The target was the REM-1 domain of a protein kinase C-like protein from Cochliobolus heterostrophus.

Target sequence: KYDTPHLGPRIQLMLTQLEFKLSVEKQYKDGIEKMVRLYQMEGDRKSKQDAEAKRIESNQKIQLLKHSLKRYEDLHVD

Starting antibody Fv, numbered sequentially along each chain: VH: QVELVQSGAEVKKPGESLKISCKGSGYNFPYFLIGWVRQAPGKGLEWMGIILPGFSLIRYSPSFQGQVTISADKSISTAYLQWSSLKASDTAMYYCATDLQSSTGKDYWGQGTLVTVSS VL: DIALTQPASVSGSPGQSITISCTGTSSNIGGNDEVSWYQQHPGKAPKLMIYDVSKRPSGVSNRFSGSKSGNTASLTISGLQAEDEADYYCSSFDDGNSAFVFGGGTKLTVL

The predicted pose of the binder on its target:
């Protein structure tokens, strides 16, 4: 059985970690979007497809992180 | 403190190969674009290409496609610019630069690497 | 094919305002707002002075301002000072080549 009197600090640490991960993934998203924009020539088609796949992955990670952040925020505020 | 430190000046002969480096510190290297810019003596700036190191996504300027290789080794936070066979016309200053926050316009530049190619 | 045209040189006296022009095409300056200006002192790397046509990075003096009209961007430096003497380059993203392009550069002399 786990002792819970220190859950507040652990929840706050998790919030901090999630906010950092979200910030990092948004930075990746910005870079990926710039690369997708740069891959406009006919010879770039495969590179564009690869970059678009990574953009989709990044957006999915961002949504998951936002969802997780919201759940921990609800626990902390309550 | 964000910093880009480039490898030292090079004096080469035509036909020789060369790989110059740009080491980033003070930020999360794989997540930010690094571009390469050439400046021939007495001339202006030319954009050569760009890399997103975390995914090795690379785009070359059409003028430099097939002329150089851009790469990175994210384990040592280093980007590279490489020639398989140098020409005298490759004599120039080469800068690396990063756009760490594209929405803020903050840029960081390496100090430059002078490459001299002569017989 | 892609050339952003800048005057080769511009001069002004301390305290004056000067403007450096940068003319491109509808595929670059006329077609998007990714227009930047760089200052380069001799022996130094370039420094970003203006981005997105008119925005100043943190730490850049409000004496530097940017604008564009049609295919021409302009950098205006007010209250000229001796340290403003440098080379200035415009840049733009060219949609036609999916590449960044620089102007040829303008040498600013402060007399």
């Amino acid at each position: 059985k786990y002792d819970t009197p220190h859950l507040g600090p652990r929840i706050q640490l998790m919030l901090t970690q999630l906010e950092f991960k979200l910030s990092v993934e948004k930075q990746y998203k910005d870079g990926i979007e710039k690369m997708v924009r740069l891959y406009q020539m006919e010879g770039d088609r495969k590179s564009k497809q690869d970059a678009e796949a990574k953009r989709i992955e990044s957006n999915q990670k961002i949504q998951l992180l936002k969802h997780s952040l919201k759940r921990y925020e609800d626990l902390h505020v309550d | 403190q964000v910093e880009l430190v480039q490898s030292g000046a090079e004096v080469k002969k035509p036909g020789e190969s060369l790989k110059i480096s740009c080491k980033g510190s003070g930020y999360n290297f794989p997540y930010f674009l690094i571009g390469w810019v050439r400046q021939a003596p007495g001339k202006g700036l030319e954009w050569m290409g760009i890399i997103l190191p975390g995914f090795s996504l690379i785009r070359y300027s059409p003028s430099f496609q097939g002329q150089v290789t851009i790469s990175a080794d994210k384990s040592i936070s280093t980007a590279y610019l490489q020639w398989s066979s140098l020409k005298a016309s490759d004599t120039a200053m080469y800068y690396c630069a990063t756009d760490l926050q594209s929405s803020t316009g903050k840029d960081y530049w390496g100090q430059g690497t002078l490459v001299t190619v002569s017989s | 094919d892609i050339a952003l045209t800048q005057p080769a040189s511009v001069s002004g006296s301390p305290g004056q305002s000067i403007t450096i022009s940068c003319t491109g095409t509808s595929s670059n300056i006329g077609g998007n707002d990714e227009v930047s200006w760089y200052q380069q002192h001799p022996g130094k790397a370039p420094k970003l002075m203006i981005y997105d046509v008119s925005k100043r990075p943190s730490g850049v003096s409000n004496r530097f301002s940017g604008s564009k009209s049609g295919n021409t961007a302009s950098l205006t430096i007010s209250g000229l000072q001796a340290e403003d003497e440098a080379d200035y380059y415009c840049s733009s993203f060219d949609d036609g080549n999916s590449a960044f392009v620089f102007g040829g550069g303008t040498k600013l002399t402060v007399l």

All structures and binding effects here were predicted in silico, not measured.

The first mutant was heavy p.Phe55Trp, replacing a ring that lay against target Tyr28, Ile32 and Lys54. According to the structural model, it decreased binding, so the starting design remained the incumbent. Tryptophan hydrogen-bonded to target Tyr28 and reached Glu57 but left Ile32, suggesting that the larger ring fitted poorly.

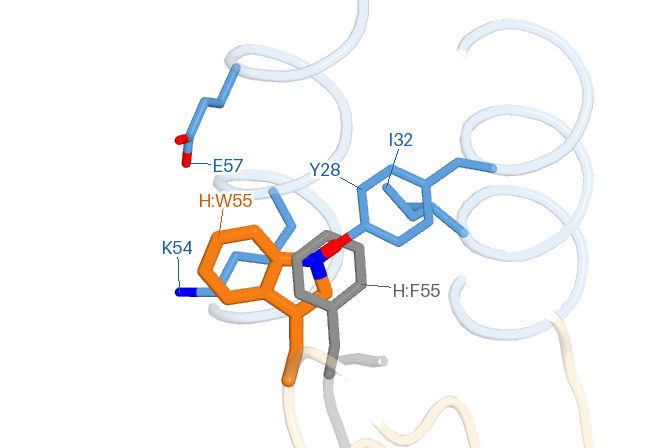
Heavy p.Phe55Trp, with the old side chain gray, the new one orange, and target Tyr28, Ile32, Lys54 and Glu57 blue. The close-ups each come from a single predicted structure, whose polar contacts are dashed; the text counts only contacts that most of the models share.

Next came heavy p.Leu52Asn and p.Phe55Asp with light p.Asn97His. Heavy Leu52 had covered target Tyr28, Gly31, Ile32 and Met35 alongside heavy Phe55, while light Asn97 grazed target Met41. These changes sharply decreased predicted affinity and were dropped. The complex could not be modelled reliably, but two polar replacements probably suited that largely hydrophobic patch badly.

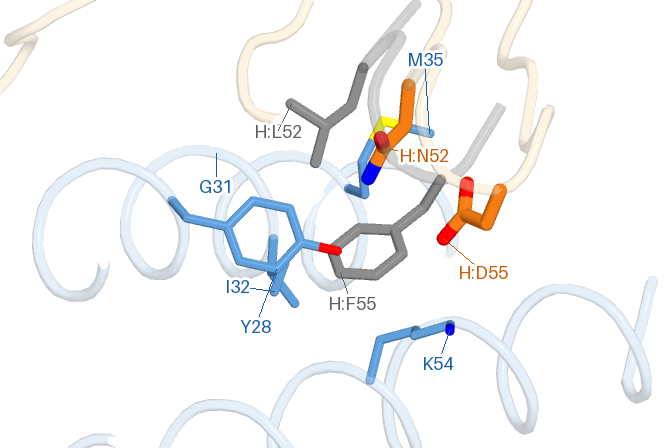
Heavy p.Leu52Asn and p.Phe55Asp with target Tyr28, Gly31, Ile32, Met35 and Lys54.

Another mutant combined light p.Gly96Ser, p.Asn97His and p.Phe100Tyr. The first two positions had brushed target Met41, and the phenylalanine rested on target Leu38. Think of this set as a slight upgrade to predicted binding; it became the incumbent. The contacts stayed essentially the same and did not explain the gain.

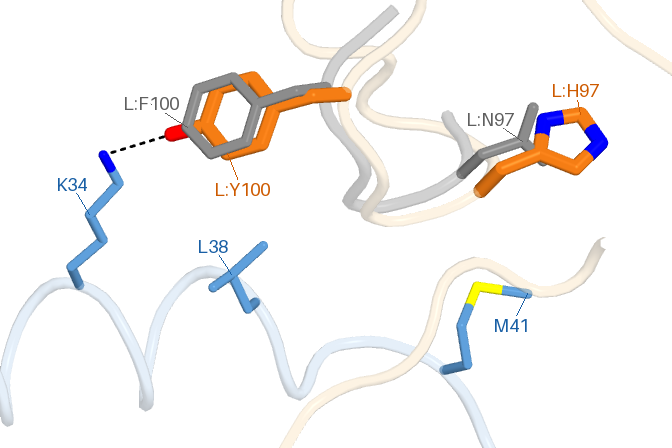
Light p.Phe100Tyr and p.Asn97His with target Lys34, Leu38 and Met41.

Light p.Glu34Gln and p.Tyr100Asp replaced a glutamate salt-bridged to target Arg37 and the tyrosine on target Leu38. This mutant's modelled grip was far looser, and the incumbent stayed. Glutamine hydrogen-bonded to target Arg37, which lost its salt bridges to both light Glu34 and Asp95. The new aspartate traded target Leu38 for a salt bridge to Lys34. Losing the charge pairing around the arginine may have been costly.

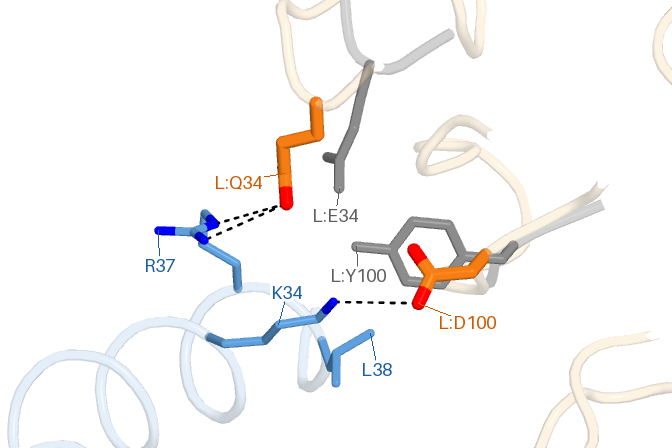
Light p.Glu34Gln and p.Tyr100Asp with target Lys34, Arg37 and Leu38.

Heavy p.Gly54Arg added a side chain where glycine had only skimmed target Tyr28. According to the model, it left binding about the same, and it was not kept. Arginine leaned on that tyrosine, but heavy Phe55 lost target Ile32 and the light chain swapped one salt bridge for another, so gains and losses perhaps cancelled.

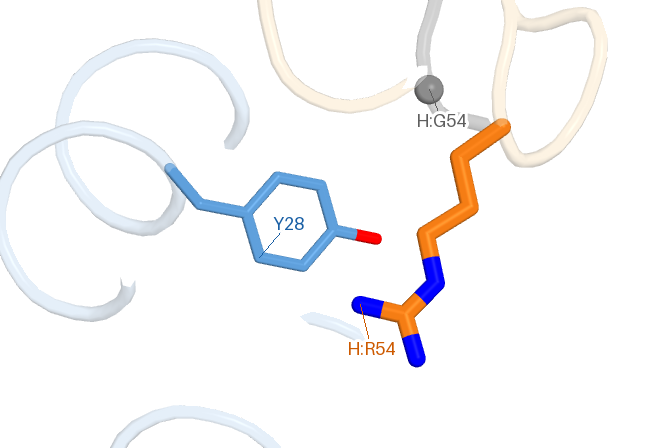
Heavy p.Gly54Arg with target Tyr28.

Heavy p.Phe32Tyr and p.Phe55Ala changed two rings, the first on target Gln27 and the second on target Tyr28, Ile32 and Lys54. Within the binder, the pair greatly increased predicted affinity and made a new incumbent. Tyrosine stayed on target Gln27, alanine retained Tyr28 and Lys54, and the backbones of heavy Gly54 and Ala55 now hydrogen-bonded to target Tyr28. Less bulk may have let the loop settle closer, though neither mutation was tested alone.

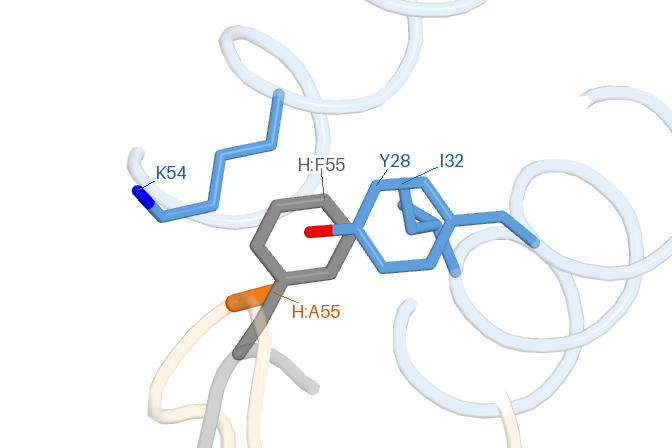
Heavy p.Phe55Ala with target Tyr28, Ile32 and Lys54.

Heavy p.Gly54Arg then returned, now replacing a glycine whose backbone bonded to target Tyr28. It amounted to a slight upgrade in computed binding and was carried forward. Arginine lay against target Tyr28, heavy Leu52 picked up target Met35, and heavy Ser102 hydrogen-bonded to target Asp30. Both backbone bonds to the tyrosine vanished, however, and the positive charge sat near target Lys61, which plausibly limited the benefit.

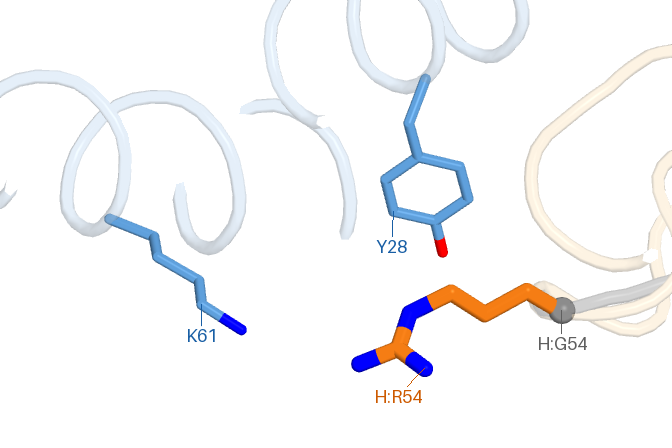
Heavy p.Gly54Arg with target Tyr28 and Lys61.

Heavy p.Arg54Val and light p.Glu34Tyr replaced that arginine on target Tyr28 and the glutamate paired with target Arg37. The predicted grip was looser than the incumbent's, so both were discarded. Each new residue still touched its partner, and the repulsion near target Lys61 disappeared, but so did the glutamate's salt bridge. Heavy Asp99 also sat near target Asp30, so charge complementarity may have suffered overall.

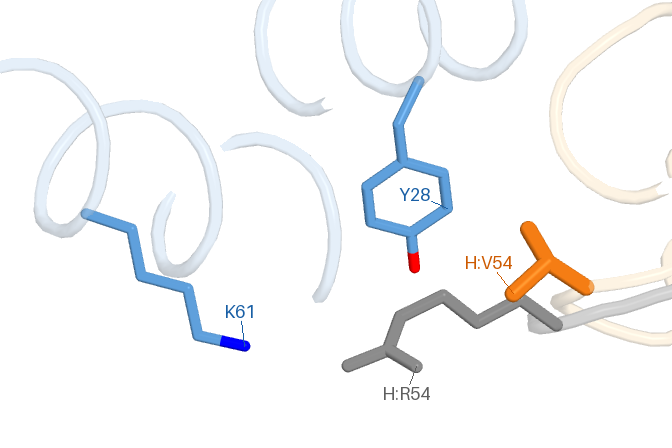
Heavy p.Arg54Val with target Tyr28 and Lys61.

Heavy p.Leu33Pro came with light p.Phe93Tyr. The leucine had spanned target Gly31, Lys34 and Met35, and the phenylalanine target Arg37 and Leu38. In the structural model, the pair decreased binding and was set aside. Tyrosine added a hydrogen bond to the backbone of target Arg37, but proline reached only Gly31. The lost packing likely outweighed the added bond.

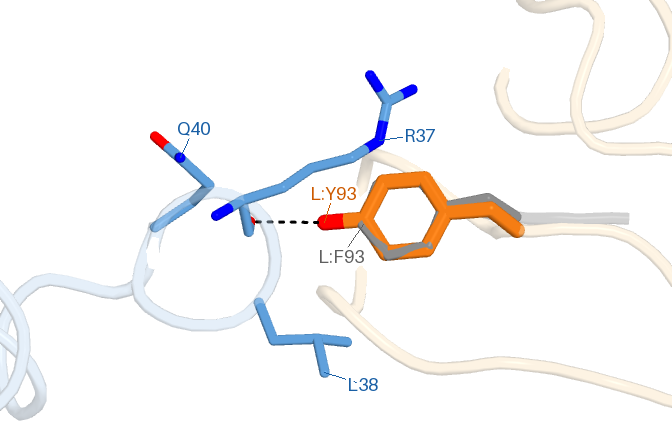
Light p.Phe93Tyr with target Arg37, Leu38 and Gln40.

Heavy p.Leu33Pro and light p.Phe93Tyr were also tried with light p.Glu34Ser, at the salt bridge to target Arg37. Together they lowered expected affinity, leaving the incumbent in place. Proline and tyrosine behaved as before, and serine offered the arginine only a hydrogen bond. New bonds from the heavy chain to target Asp30 and Lys34 apparently could not compensate.

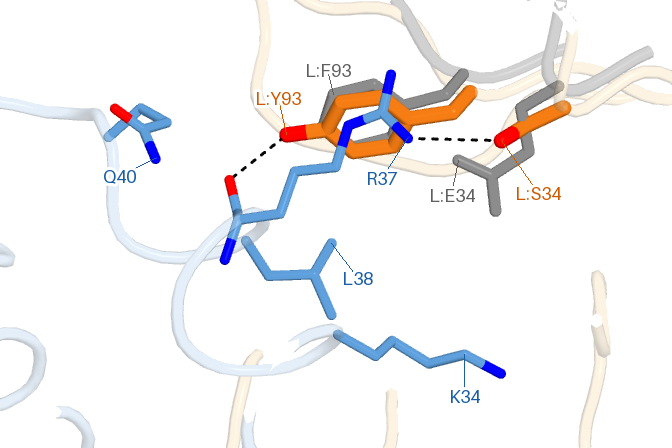
Light p.Phe93Tyr and p.Glu34Ser with target Lys34, Arg37, Leu38 and Gln40.

Light p.Phe93Gln and p.Ser96Asn altered the ring on target Arg37 and Leu38 and a serine at the edge of target Met41. Think of them as neutral for predicted binding; neither was retained. Both new residues made only glancing contact. Fresh hydrogen bonds from heavy Tyr32 and Gln101 to target Gln27 and Lys34 may have offset the missing ring.

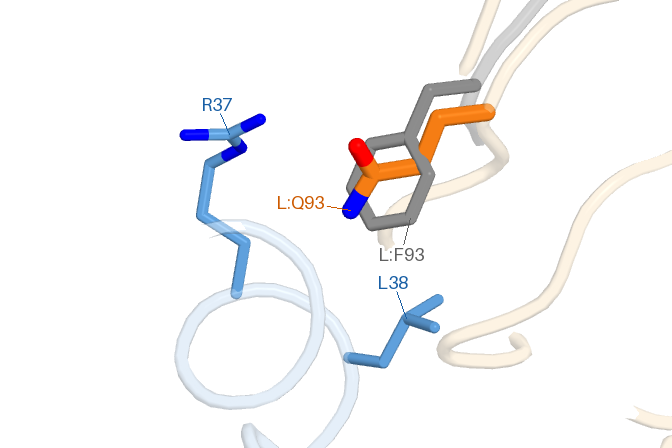
Light p.Phe93Gln with target Arg37 and Leu38.

Heavy p.Ile34Leu and p.Arg54Gly were combined with light p.Asn32Asp. The isoleucine had no consistent target contact, the arginine lay on target Tyr28, and the asparagine hardly reached target Arg37. The modelled grip was no tighter or looser, so the incumbent stood. Leucine stayed out of the interface, aspartate salt-bridged to target Arg37, and the backbone bonds to target Tyr28 returned. Reduced packing on target Met35 and Leu38 possibly balanced those gains.

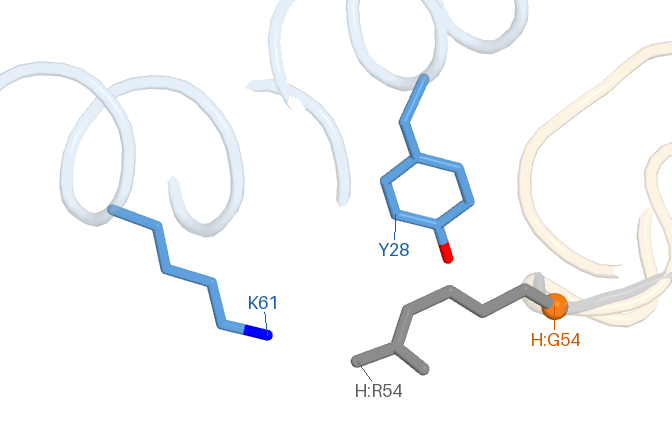
Heavy p.Arg54Gly with target Tyr28 and Lys61.

Heavy p.Arg59Ile replaced a residue that lay across target Leu38 and Tyr39, bonded to the Leu38 backbone and salt-bridged to Asp44. According to the model, it decreased binding, and it was rejected. Isoleucine touched target Met35, Leu38, Tyr39 and Glu42 but made neither polar interaction, suggesting that packing alone was a poor substitute.

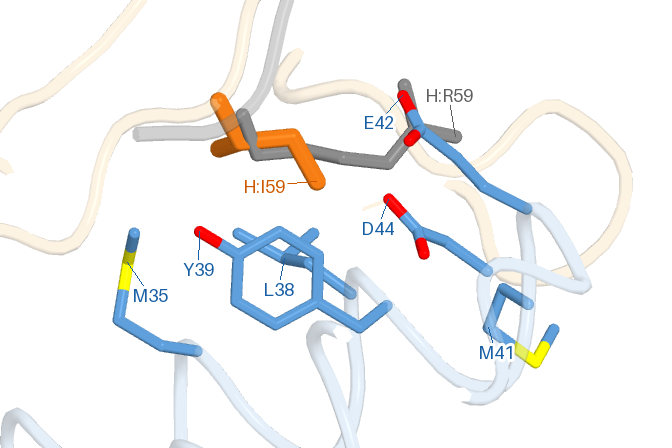
Heavy p.Arg59Ile with target Met35, Leu38, Tyr39, Met41, Glu42 and Asp44.

Light p.Tyr100Asp, alone this time, removed the ring on target Leu38. The change did not appreciably alter predicted affinity and was not adopted. Aspartate again salt-bridged to target Lys34, apparently a fair trade. That pointed to light p.Glu34Gln as the likelier cause of the earlier pair's large drop, although the incumbent had since changed.

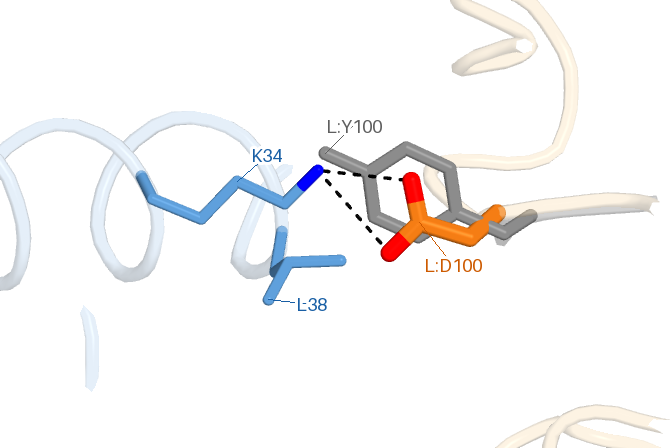
Light p.Tyr100Asp with target Lys34 and Leu38.

Heavy p.Leu52Ile and p.Arg59Met changed the leucine over target Tyr28, Gly31, Ile32 and Met35 and the arginine holding target Leu38, Tyr39 and Asp44. This was a large downgrade to computed binding, and the incumbent held. Isoleucine kept the same partners, but methionine lost the arginine's polar bonds, and heavy Leu33 came away from target Gly31, Lys34 and Met35. Isoleucine's branching may have disturbed its neighbours, though the two effects were not separated.

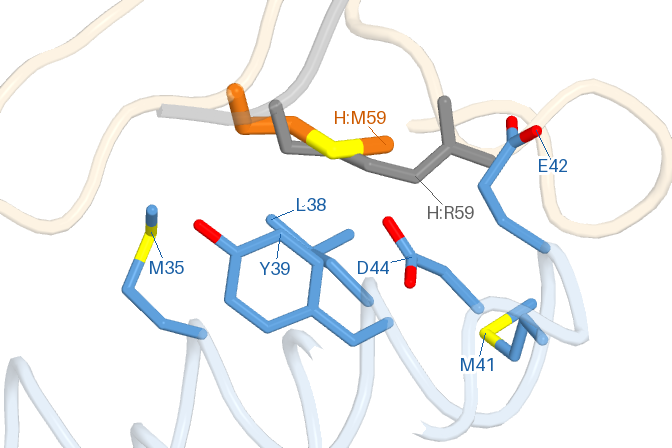
Heavy p.Arg59Met with target Met35, Leu38, Tyr39, Met41, Glu42 and Asp44.

The best design therefore carried heavy p.Phe32Tyr, p.Gly54Arg and p.Phe55Ala with light p.Gly96Ser, p.Asn97His and p.Phe100Tyr. It was predicted to bind far better than the start, with a confidently modelled interface.

Final sequence: VH: QVELVQSGAEVKKPGESLKISCKGSGYNFPYYLIGWVRQAPGKGLEWMGIILPRASLIRYSPSFQGQVTISADKSISTAYLQWSSLKASDTAMYYCATDLQSSTGKDYWGQGTLVTVSS VL: DIALTQPASVSGSPGQSITISCTGTSSNIGGNDEVSWYQQHPGKAPKLMIYDVSKRPSGVSNRFSGSKSGNTASLTISGLQAEDEADYYCSSFDDSHSAYVFGGGTKLTVL

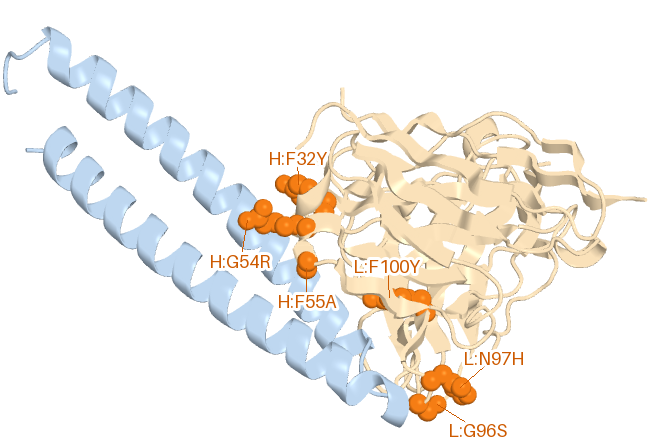
The whole final complex, with the target pale blue, the binder pale orange and the mutated side chains as orange spheres.

Overall, the predictions favored hydrophobic cover for the target helix from Tyr28 to Leu38, including leucines at heavy 33 and 52, flanked by matched charges: arginine at heavy 59 for target Asp44, and acidic residues at light 34 and 95 for target Arg37. The largest gain came with a small residue at heavy 55, beside target Tyr28, together with tyrosine at heavy 32. Heavy 54 and light 93 and 100 appeared more tolerant.

The predictions disfavored extra bulk at heavy 55 and hydrophobic replacements at heavy 59. Mutants with polar residues at heavy 52 and 55, proline at heavy 33 or an uncharged residue at light 34 also fared worse, although those mutations were only tested in combinations.